Nanobody variants against a bacterial antibiotic biosynthesis monooxygenase

Target monooxygenase: MTDNVYWVLVANVNEGKQEALRKLASKFVAQTQSELRALAYEWSFSDDASRLHIYERYTDSEAALAHLAKVGPVLGELLALVTPVRLDCYGRVSDAFRDATKDLPMVYYTQFDGFTR

Starting nanobody: QVQLQESGGGLVQAGGSLRLSCAASGISNTPNMVAWYRQTPGKQRERIAIIFSTPFIYYVDSVKGRFTISRDDAKNTMYLQMNSLIPEDTAVYYCNLLAREGPLFVTFWGRGTQVTVSS

Backbone model:
């Protein structure tokens, strides 16, 4: 079992915004690389580039909250290019994390078996 | 079962104002996300404003400072206040929401209301 908190953001790419989204992703990835507690930060398209998945993994709830605080003010740039569908969230999240994310379209999953290396 | 109906559209002179309303019926839960889109003939729908519960409200540049999105959760009604209208704002306006329905998040669309801005 791990204290890691991780999620997949599922979003539809707004019509014609794929190239702008690639540029924005490069900016967000570069900024997130300085967060030592961000363990994965991966932006992926579906085969026809109509869907975006962002996989994010943080060492714990505190690291996840720090990232959310950092990106919150600039989230509008992403929302100009994509429309969220849901976030699928995993890990033993803290009460503070649940409170901070309660209004997002987030589905929380609790691990019942498995391992992380 | 879930129905969204826009109202408040119509013909207005440039520089004028309109307030669009979107009434939601049959929804089981307060929406997580509410948006306004517009569509001109021959183009895809464009999302021009989006609001989450709080504090996140976002606009495209072409309407920022002129349009205000809001919501009244007690009435299940969303609004778009449109000020300083220009002919380029002429379009069909649609409301859109994302809400939990059972185990899933579902997107719902309104039927649209025409806004025409004359010079």
């Amino acid at each position: 079992m791990t204290d890691n908190v991780y999620w997949v953001l599922v979003a539809n790419v707004n019509e014609g915004k794929q190239e702008a989204l690639r540029k924005l992703a490069s900016k967000f990835v570069a900024q997130t690389q300085s967060e030592l507690r961000a363990l994965a930060y991966e932006w992926s398209f579906s085969d026809d580039a109509s869907r975006l998945h962002i996989y994010e993994r943080y060492t714990d709830s505190e690291a996840a909250l720090a990232h959310l605080a950092k990106v919150g003010p600039v989230l509008g740039e992403l929302l100009a290019l994509v429309t969220p569908v849901r976030l699928d969230c995993y890990g033993r999240v803290s009460d503070a994390f649940r409170d901070a994310t309660k209004d997002l379209p987030m589905v929380y999953y609790t691990q019942f078996d498995g391992f992380t290396r | 079962q879930v129905q969204l109906q826009e109202s408040g559209g119509g013909l207005v002179q440039a520089g004028g104002s309109l307030r669009l309303s979107c009434a939601a019926s049959g929804i089981s839960n307060t929406p997580n996300m509410v948006a306004w889109y517009r569509q001109t003939p021959g183009k895809q729908r464009e999302r021009i404003a989006i609001i989450f519960s709080t504090p996140f409200i976002y606009y495209v540049d072409s309407v920022k400072g002129r349009f205000t999105i809001s919501r009244d959760d007690a009435k299940n009604t969303m609004y778009l206040q449109m000020n300083s209208l220009i002919p380029e704002d002429t379009a069909v306006y649609y409301c859109n929401l994302l809400a939990r329905e059972g185990p899933l998040f579902v997107t719902f669309w309104g039927r649209g209301t025409q806004v025409t801005v004359s010079s």

The site spanned a target helix (G72 to A80), strand segments (V82 to V85, M106 and V107) and a loop (K102 to P105). In the starting binder, F52, F56 and Y58 of CDR2 lay along the helix, while N32 of CDR1 and L98 and F105 of CDR3 gathered around target P105. Framework R47 hydrogen-bonded to target T83 and the backbone of L79 and V82.

Residues are numbered sequentially along each chain, not by an antibody scheme. All structures and binding effects described here were computed by a prediction model, not measured in a laboratory. Each variant was built from and compared with the best design so far, called the incumbent.

1. Y58->N in CDR2 raised predicted affinity and gave a new incumbent. The tyrosine had rested against target L75, G76 and L79, whereas asparagine met A80. Binder F56 picked up target L79, and binder S53 lost its packing with target D103. A smaller side chain may have let CDR2 settle better against the helix.

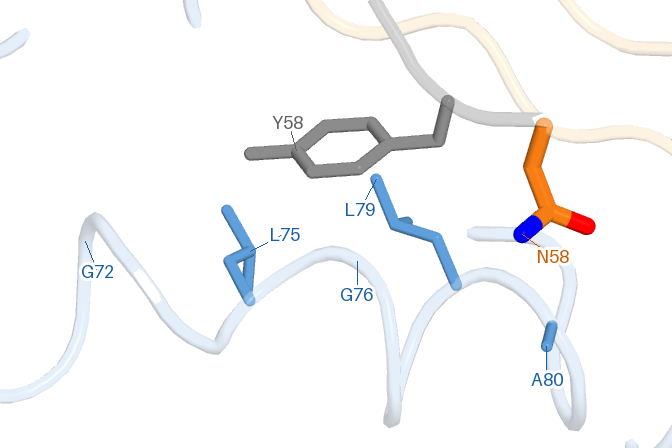
Y58->N near target L75, G76, L79 and A80, with the old side chain gray, the new one orange and target residues blue. Only one of the repeated predictions is pictured each time, with dashes for its possible hydrogen bonds; the discussion ignores those that don't recur across predictions.

2. With L98->F in CDR3, computed binding went down sharply, and leucine was retained. It had nestled against target V85 and P105. The variant could not be placed reliably, so crowding by the larger, rigid ring was only a possible explanation.

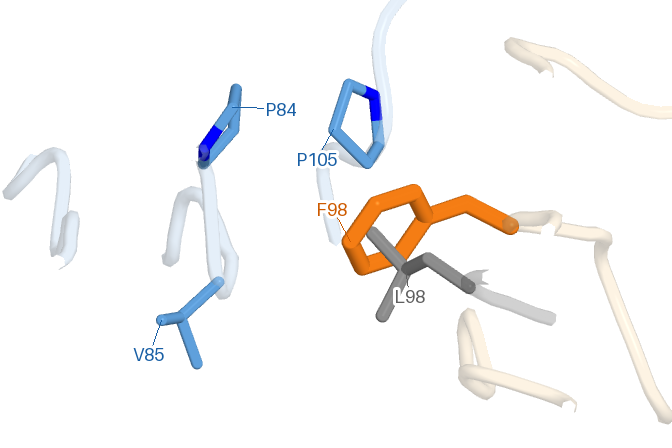
L98->F beside target P84, V85 and P105.

3. The variant carrying N32->H in CDR1 and N58->I in CDR2 was predicted to bind more weakly and was dropped. N32 had grazed target D103, L104 and P105, but histidine grazed only D103. Isoleucine exchanged target A80 for L75 and G76. The binder shifted, making new contacts elsewhere but losing the hydrogen bonds from R47 to target V82 and T83. That loss may have mattered, though neither substitution could be blamed alone.

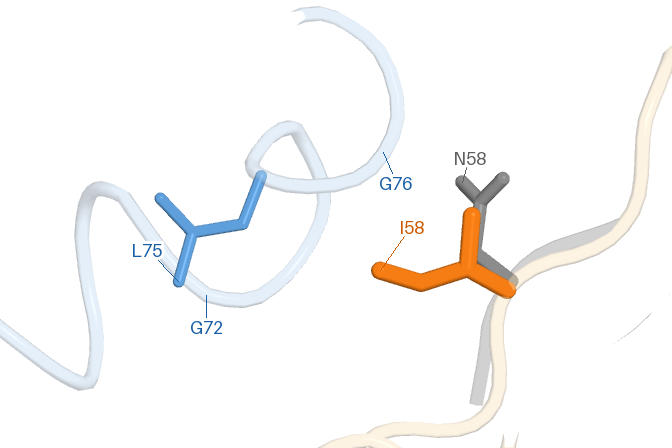
N58->I near target G72, L75 and G76, with the old binder superimposed on the new pose.

4. Predicted affinity rose with T54->R in CDR2, which was carried forward. Threonine had brushed target D103, while arginine held no consistent contact. Binder I50 took over from F56 against target L79. The contacts did not clearly explain the gain, although longer-range attraction to the acidic D103 was plausible.

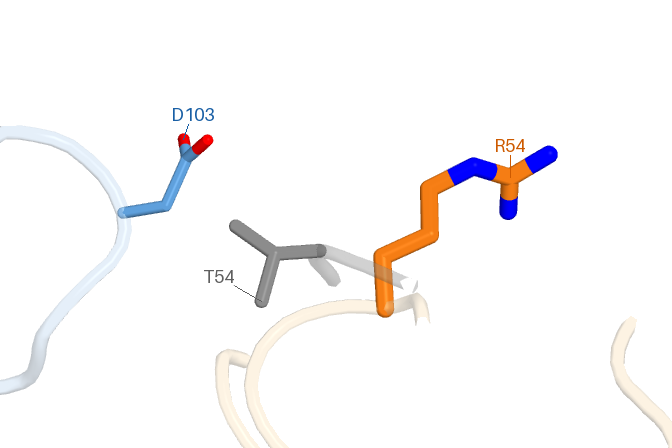
T54->R and target D103.

5. Together, F52->R and S53->T in CDR2 sent computed binding far down, leaving the incumbent in place. F52 had bridged target L79, P84, L104 and P105, and S53 had hydrogen-bonded to the backbone of target D103. No dependable pose emerged. Putting a charge into that hydrophobic patch was probably costly, but the threonine's share was unknown.

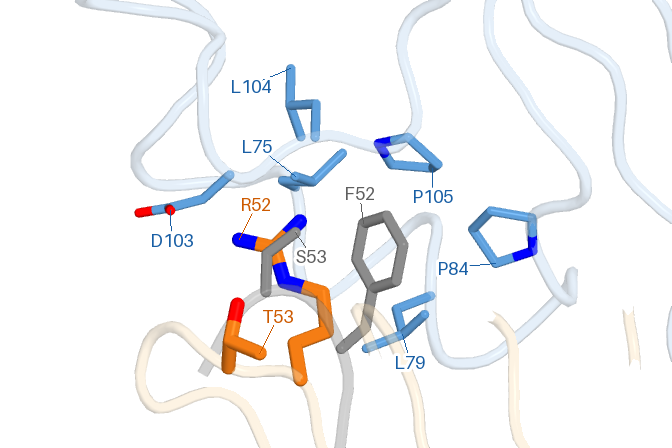
F52->R and S53->T overlaid on the earlier design's pose, near target L79, P84, D103, L104 and P105.

6. Pairing N32->V with N58->I caused a large fall in predicted affinity, and both were discarded. In the incumbent, N32 bonded to the target backbone at D103 and touched P105, while N58 met target A80. The variant's placement was uncertain. Valine cannot make a side-chain hydrogen bond, but the isoleucine, shared with variant 3, could also have been responsible.

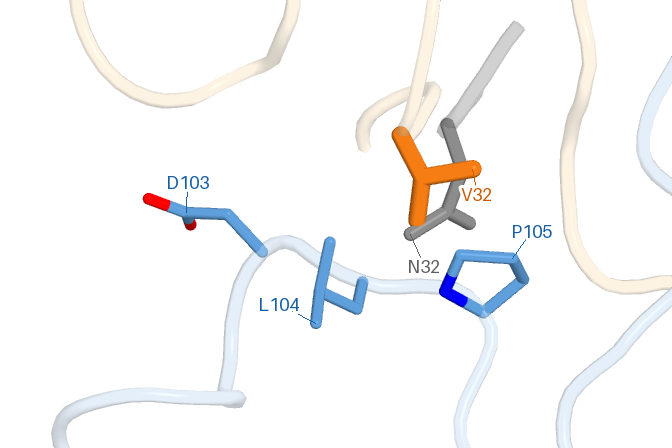
N32->V beside target D103, L104 and P105.

7. S28->T in CDR1 left computed binding essentially unchanged and was not adopted. Neither residue stayed in contact with the target, so the added methyl group presumably had nothing to engage.

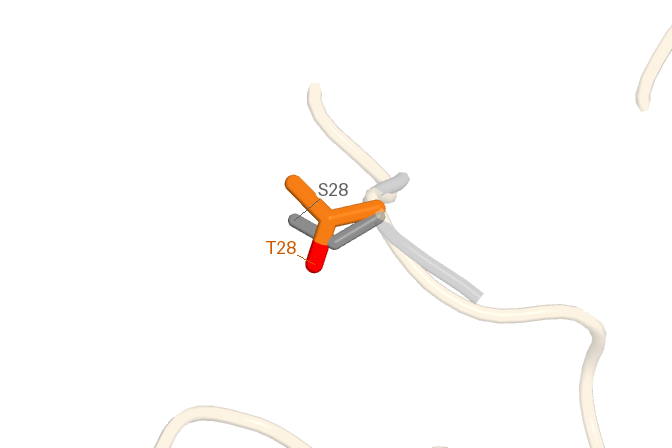
S28->T, with no target residue near enough to draw.

8. When F52->Y and F56->W were combined in CDR2, predicted affinity fell, and the incumbent stood. Y52 left target P84, L104 and P105 for the helix, hydrogen-bonding to the backbone of G72, P73, L75 and G76. W56 traded target L75 for L68, G72 and P73. In the shifted pose, binder R54 formed a salt bridge with target D103, but N32 lost its bond to that residue, and R47 its bonds to target V82 and T83. The new helix contacts apparently did not repay those given up.

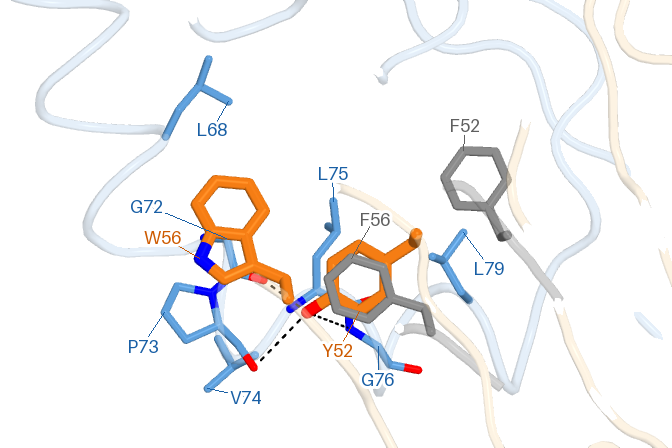
F52->Y and F56->W along target L68, G72, P73, L75, G76 and L79.

9. A variant with F56->Y in CDR2 and E101->Q in CDR3 was predicted to bind more tightly and became the incumbent. Tyrosine preserved the contact with target L75 and added a hydrogen bond to the backbone of G72, where glycine leaves the main chain accessible. Binder residue 101 had no lasting contact in either form. The new bond was a likely contributor, but removing a negative charge may also have helped.

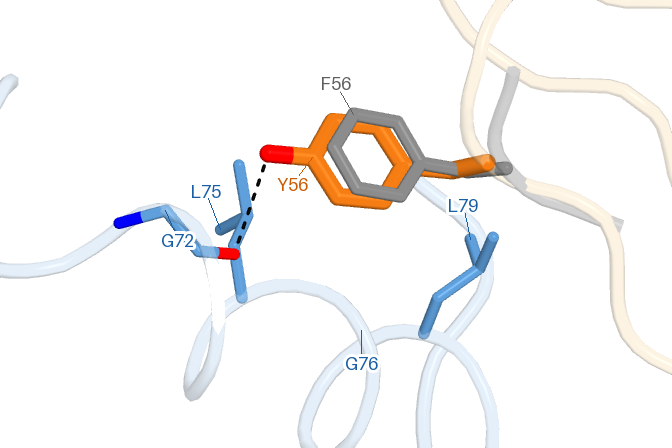
F56->Y near target G72, L75, G76 and L79.

10. Computed binding went down with L98->Y and F105->I in CDR3, and neither was kept. Residue 98 moved from target P105 to P84. I105 gave up target M106 and V107, retained P105, and lay along P84, V85 and R86, with a main-chain hydrogen bond to V85. The binder moved and its CDR1 contacts rearranged. Uncovering M106 and V107 or enlarging residue 98 could each have contributed.

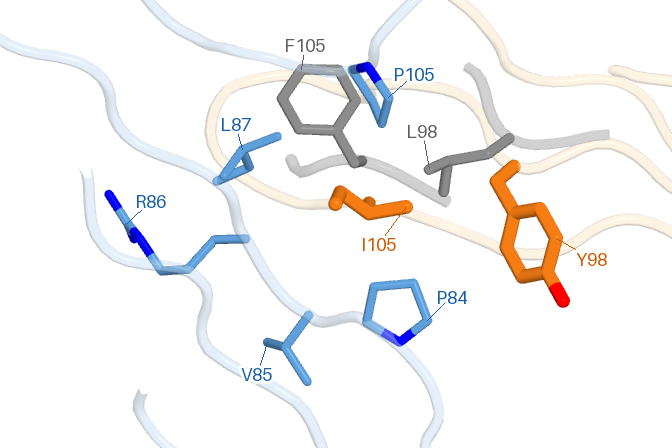
F105->I and L98->Y near target P84, V85, R86 and P105, with the old binder superimposed on the new pose.

11. N32->R in CDR1 with P55->R in CDR2 lifted predicted affinity, and both entered the incumbent. Where asparagine had bonded to the backbone of target D103, R32 bonded to that of K102 and L104 and lay against D103, L104 and P105. Residue 55 made no stable contact before or after. Binder R54 gained contact with target D103 as S53 lost its bond there. Arginine's reach and multiple donors seemed suited to the loop's carbonyls, though the two substitutions were never separated.

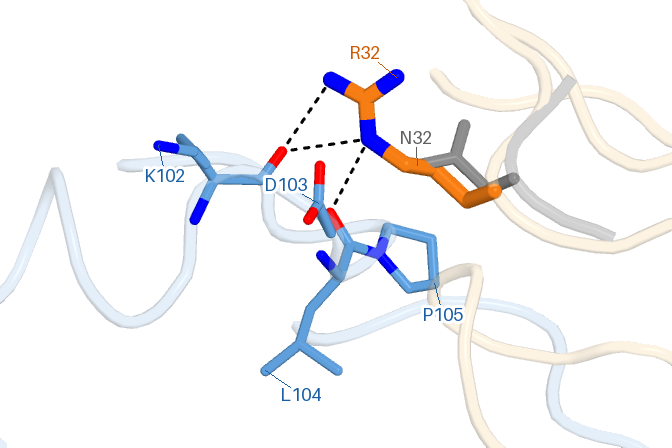
N32->R beside target K102, D103, L104 and P105.

12. Predicted affinity held about level after S53->G in CDR2 and L104->D in CDR3, so the incumbent stayed. Residue 53 skimmed target D103 and L104 either way, and the aspartate lost leucine's faint contact with target V107 and Y109. Gains elsewhere, including a salt bridge from R54 to target D103, may have offset losses such as the bond from Y56 to target G72.

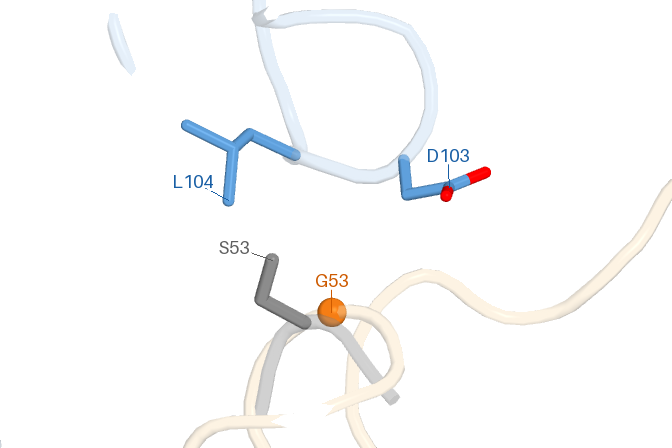
S53->G next to target D103 and L104.

13. The F105->L variant was predicted to bind far more weakly and was set aside. Leucine still reached target P105 and V107 but no longer M106. Binder N58 also lost target L79, and a salt bridge from R54 to target D103 did not compensate. This single substitution suggested that the surface needed the broad aromatic ring, beyond hydrophobicity alone.

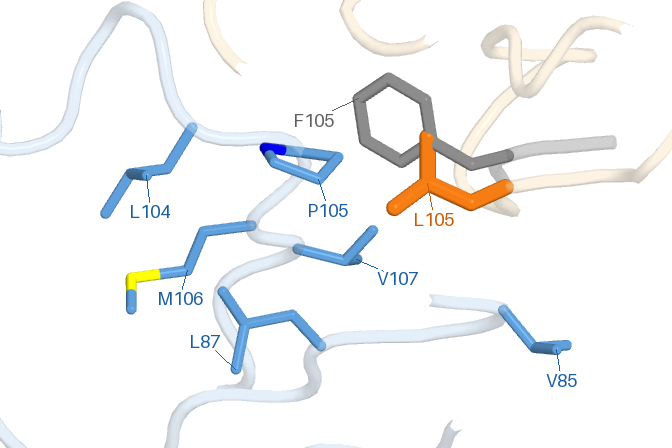
F105->L among target V85, P105, M106 and V107.

14. On its own, binder L104->D made no appreciable difference to computed binding and was not retained. The glancing contact with target V107 and Y109 disappeared and seemed dispensable. By inference, S53->G had also been roughly neutral in variant 12.

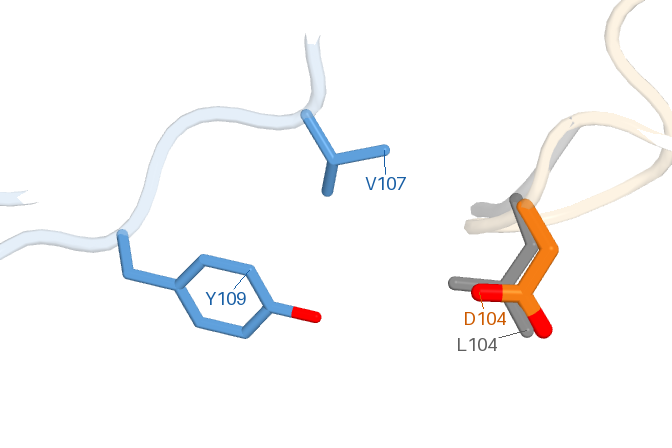
Binder L104->D near target V107 and Y109.

15. With N58->H in CDR2, predicted affinity stayed about the same, and asparagine remained. Both residues sat against target L79 and A80, suggesting that either modest-sized polar side chain fitted this end of the helix.

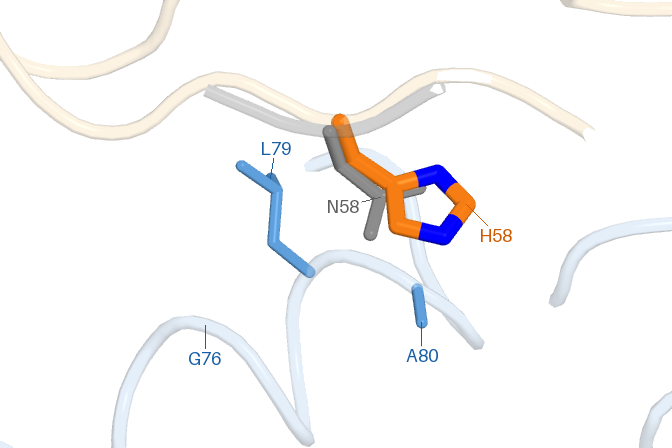
N58->H beside target G76, L79 and A80.

16. Combining S53->Y in CDR2 with L98->I in CDR3 lowered computed binding, and the pair was rejected. Tyrosine turned serine's light contact with target D103 and L104 into firm packing and bonded to the backbone of A100. Isoleucine kept target V85 but lost P105. That loss may have outweighed the gains, or the bulky tyrosine may have carried its own cost.

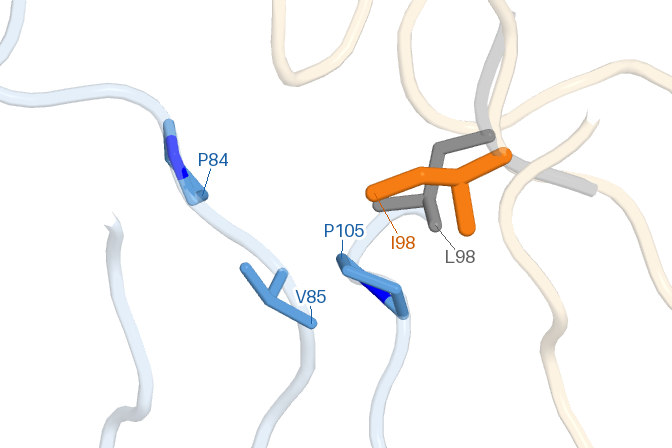
L98->I near target P84, V85 and P105.

The best design overall was variant 11, which carried N32->R, T54->R, P55->R, F56->Y, Y58->N and E101->Q. It was predicted to bind far more tightly than the starting nanobody, with a confidently modelled interface.

Final nanobody: QVQLQESGGGLVQAGGSLRLSCAASGISNTPRMVAWYRQTPGKQRERIAIIFSRRYINYVDSVKGRFTISRDDAKNTMYLQMNSLIPEDTAVYYCNLLARQGPLFVTFWGRGTQVTVSS

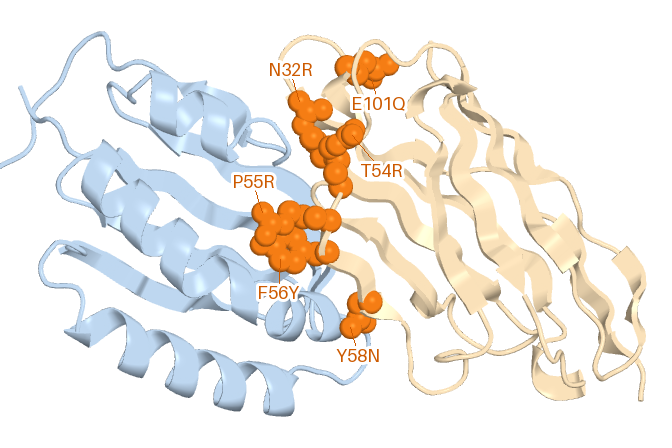
The whole final complex, with the target pale blue, the binder pale orange and side chains that differ from the start as orange spheres.

The predictions favored a hydrophobic center around target P105, made of binder F52, L98 and F105, with the clearest evidence for leucine at 98 and phenylalanine at 105. Around it they favored hydrogen-bond donors facing the target backbone: R32 at the loop, Y56 at the helix and the unchanged R47 at L79 and V82. R32 and Y56 each arrived with a second substitution, so their individual benefits remained inferred. Binder position 58 did best with asparagine or histidine, and 54 preferred arginine to threonine, while 28 and 104 tolerated the changes tried.

The predictions argued against phenylalanine at binder position 98 or leucine at 105 and, less directly, against a charged or hydroxyl-bearing residue at 52 or isoleucine at 58. Extra hydrogen bonds or salt bridges did not raise predicted affinity in variants that also disturbed the hydrophobic center or pulled R47 from its partners.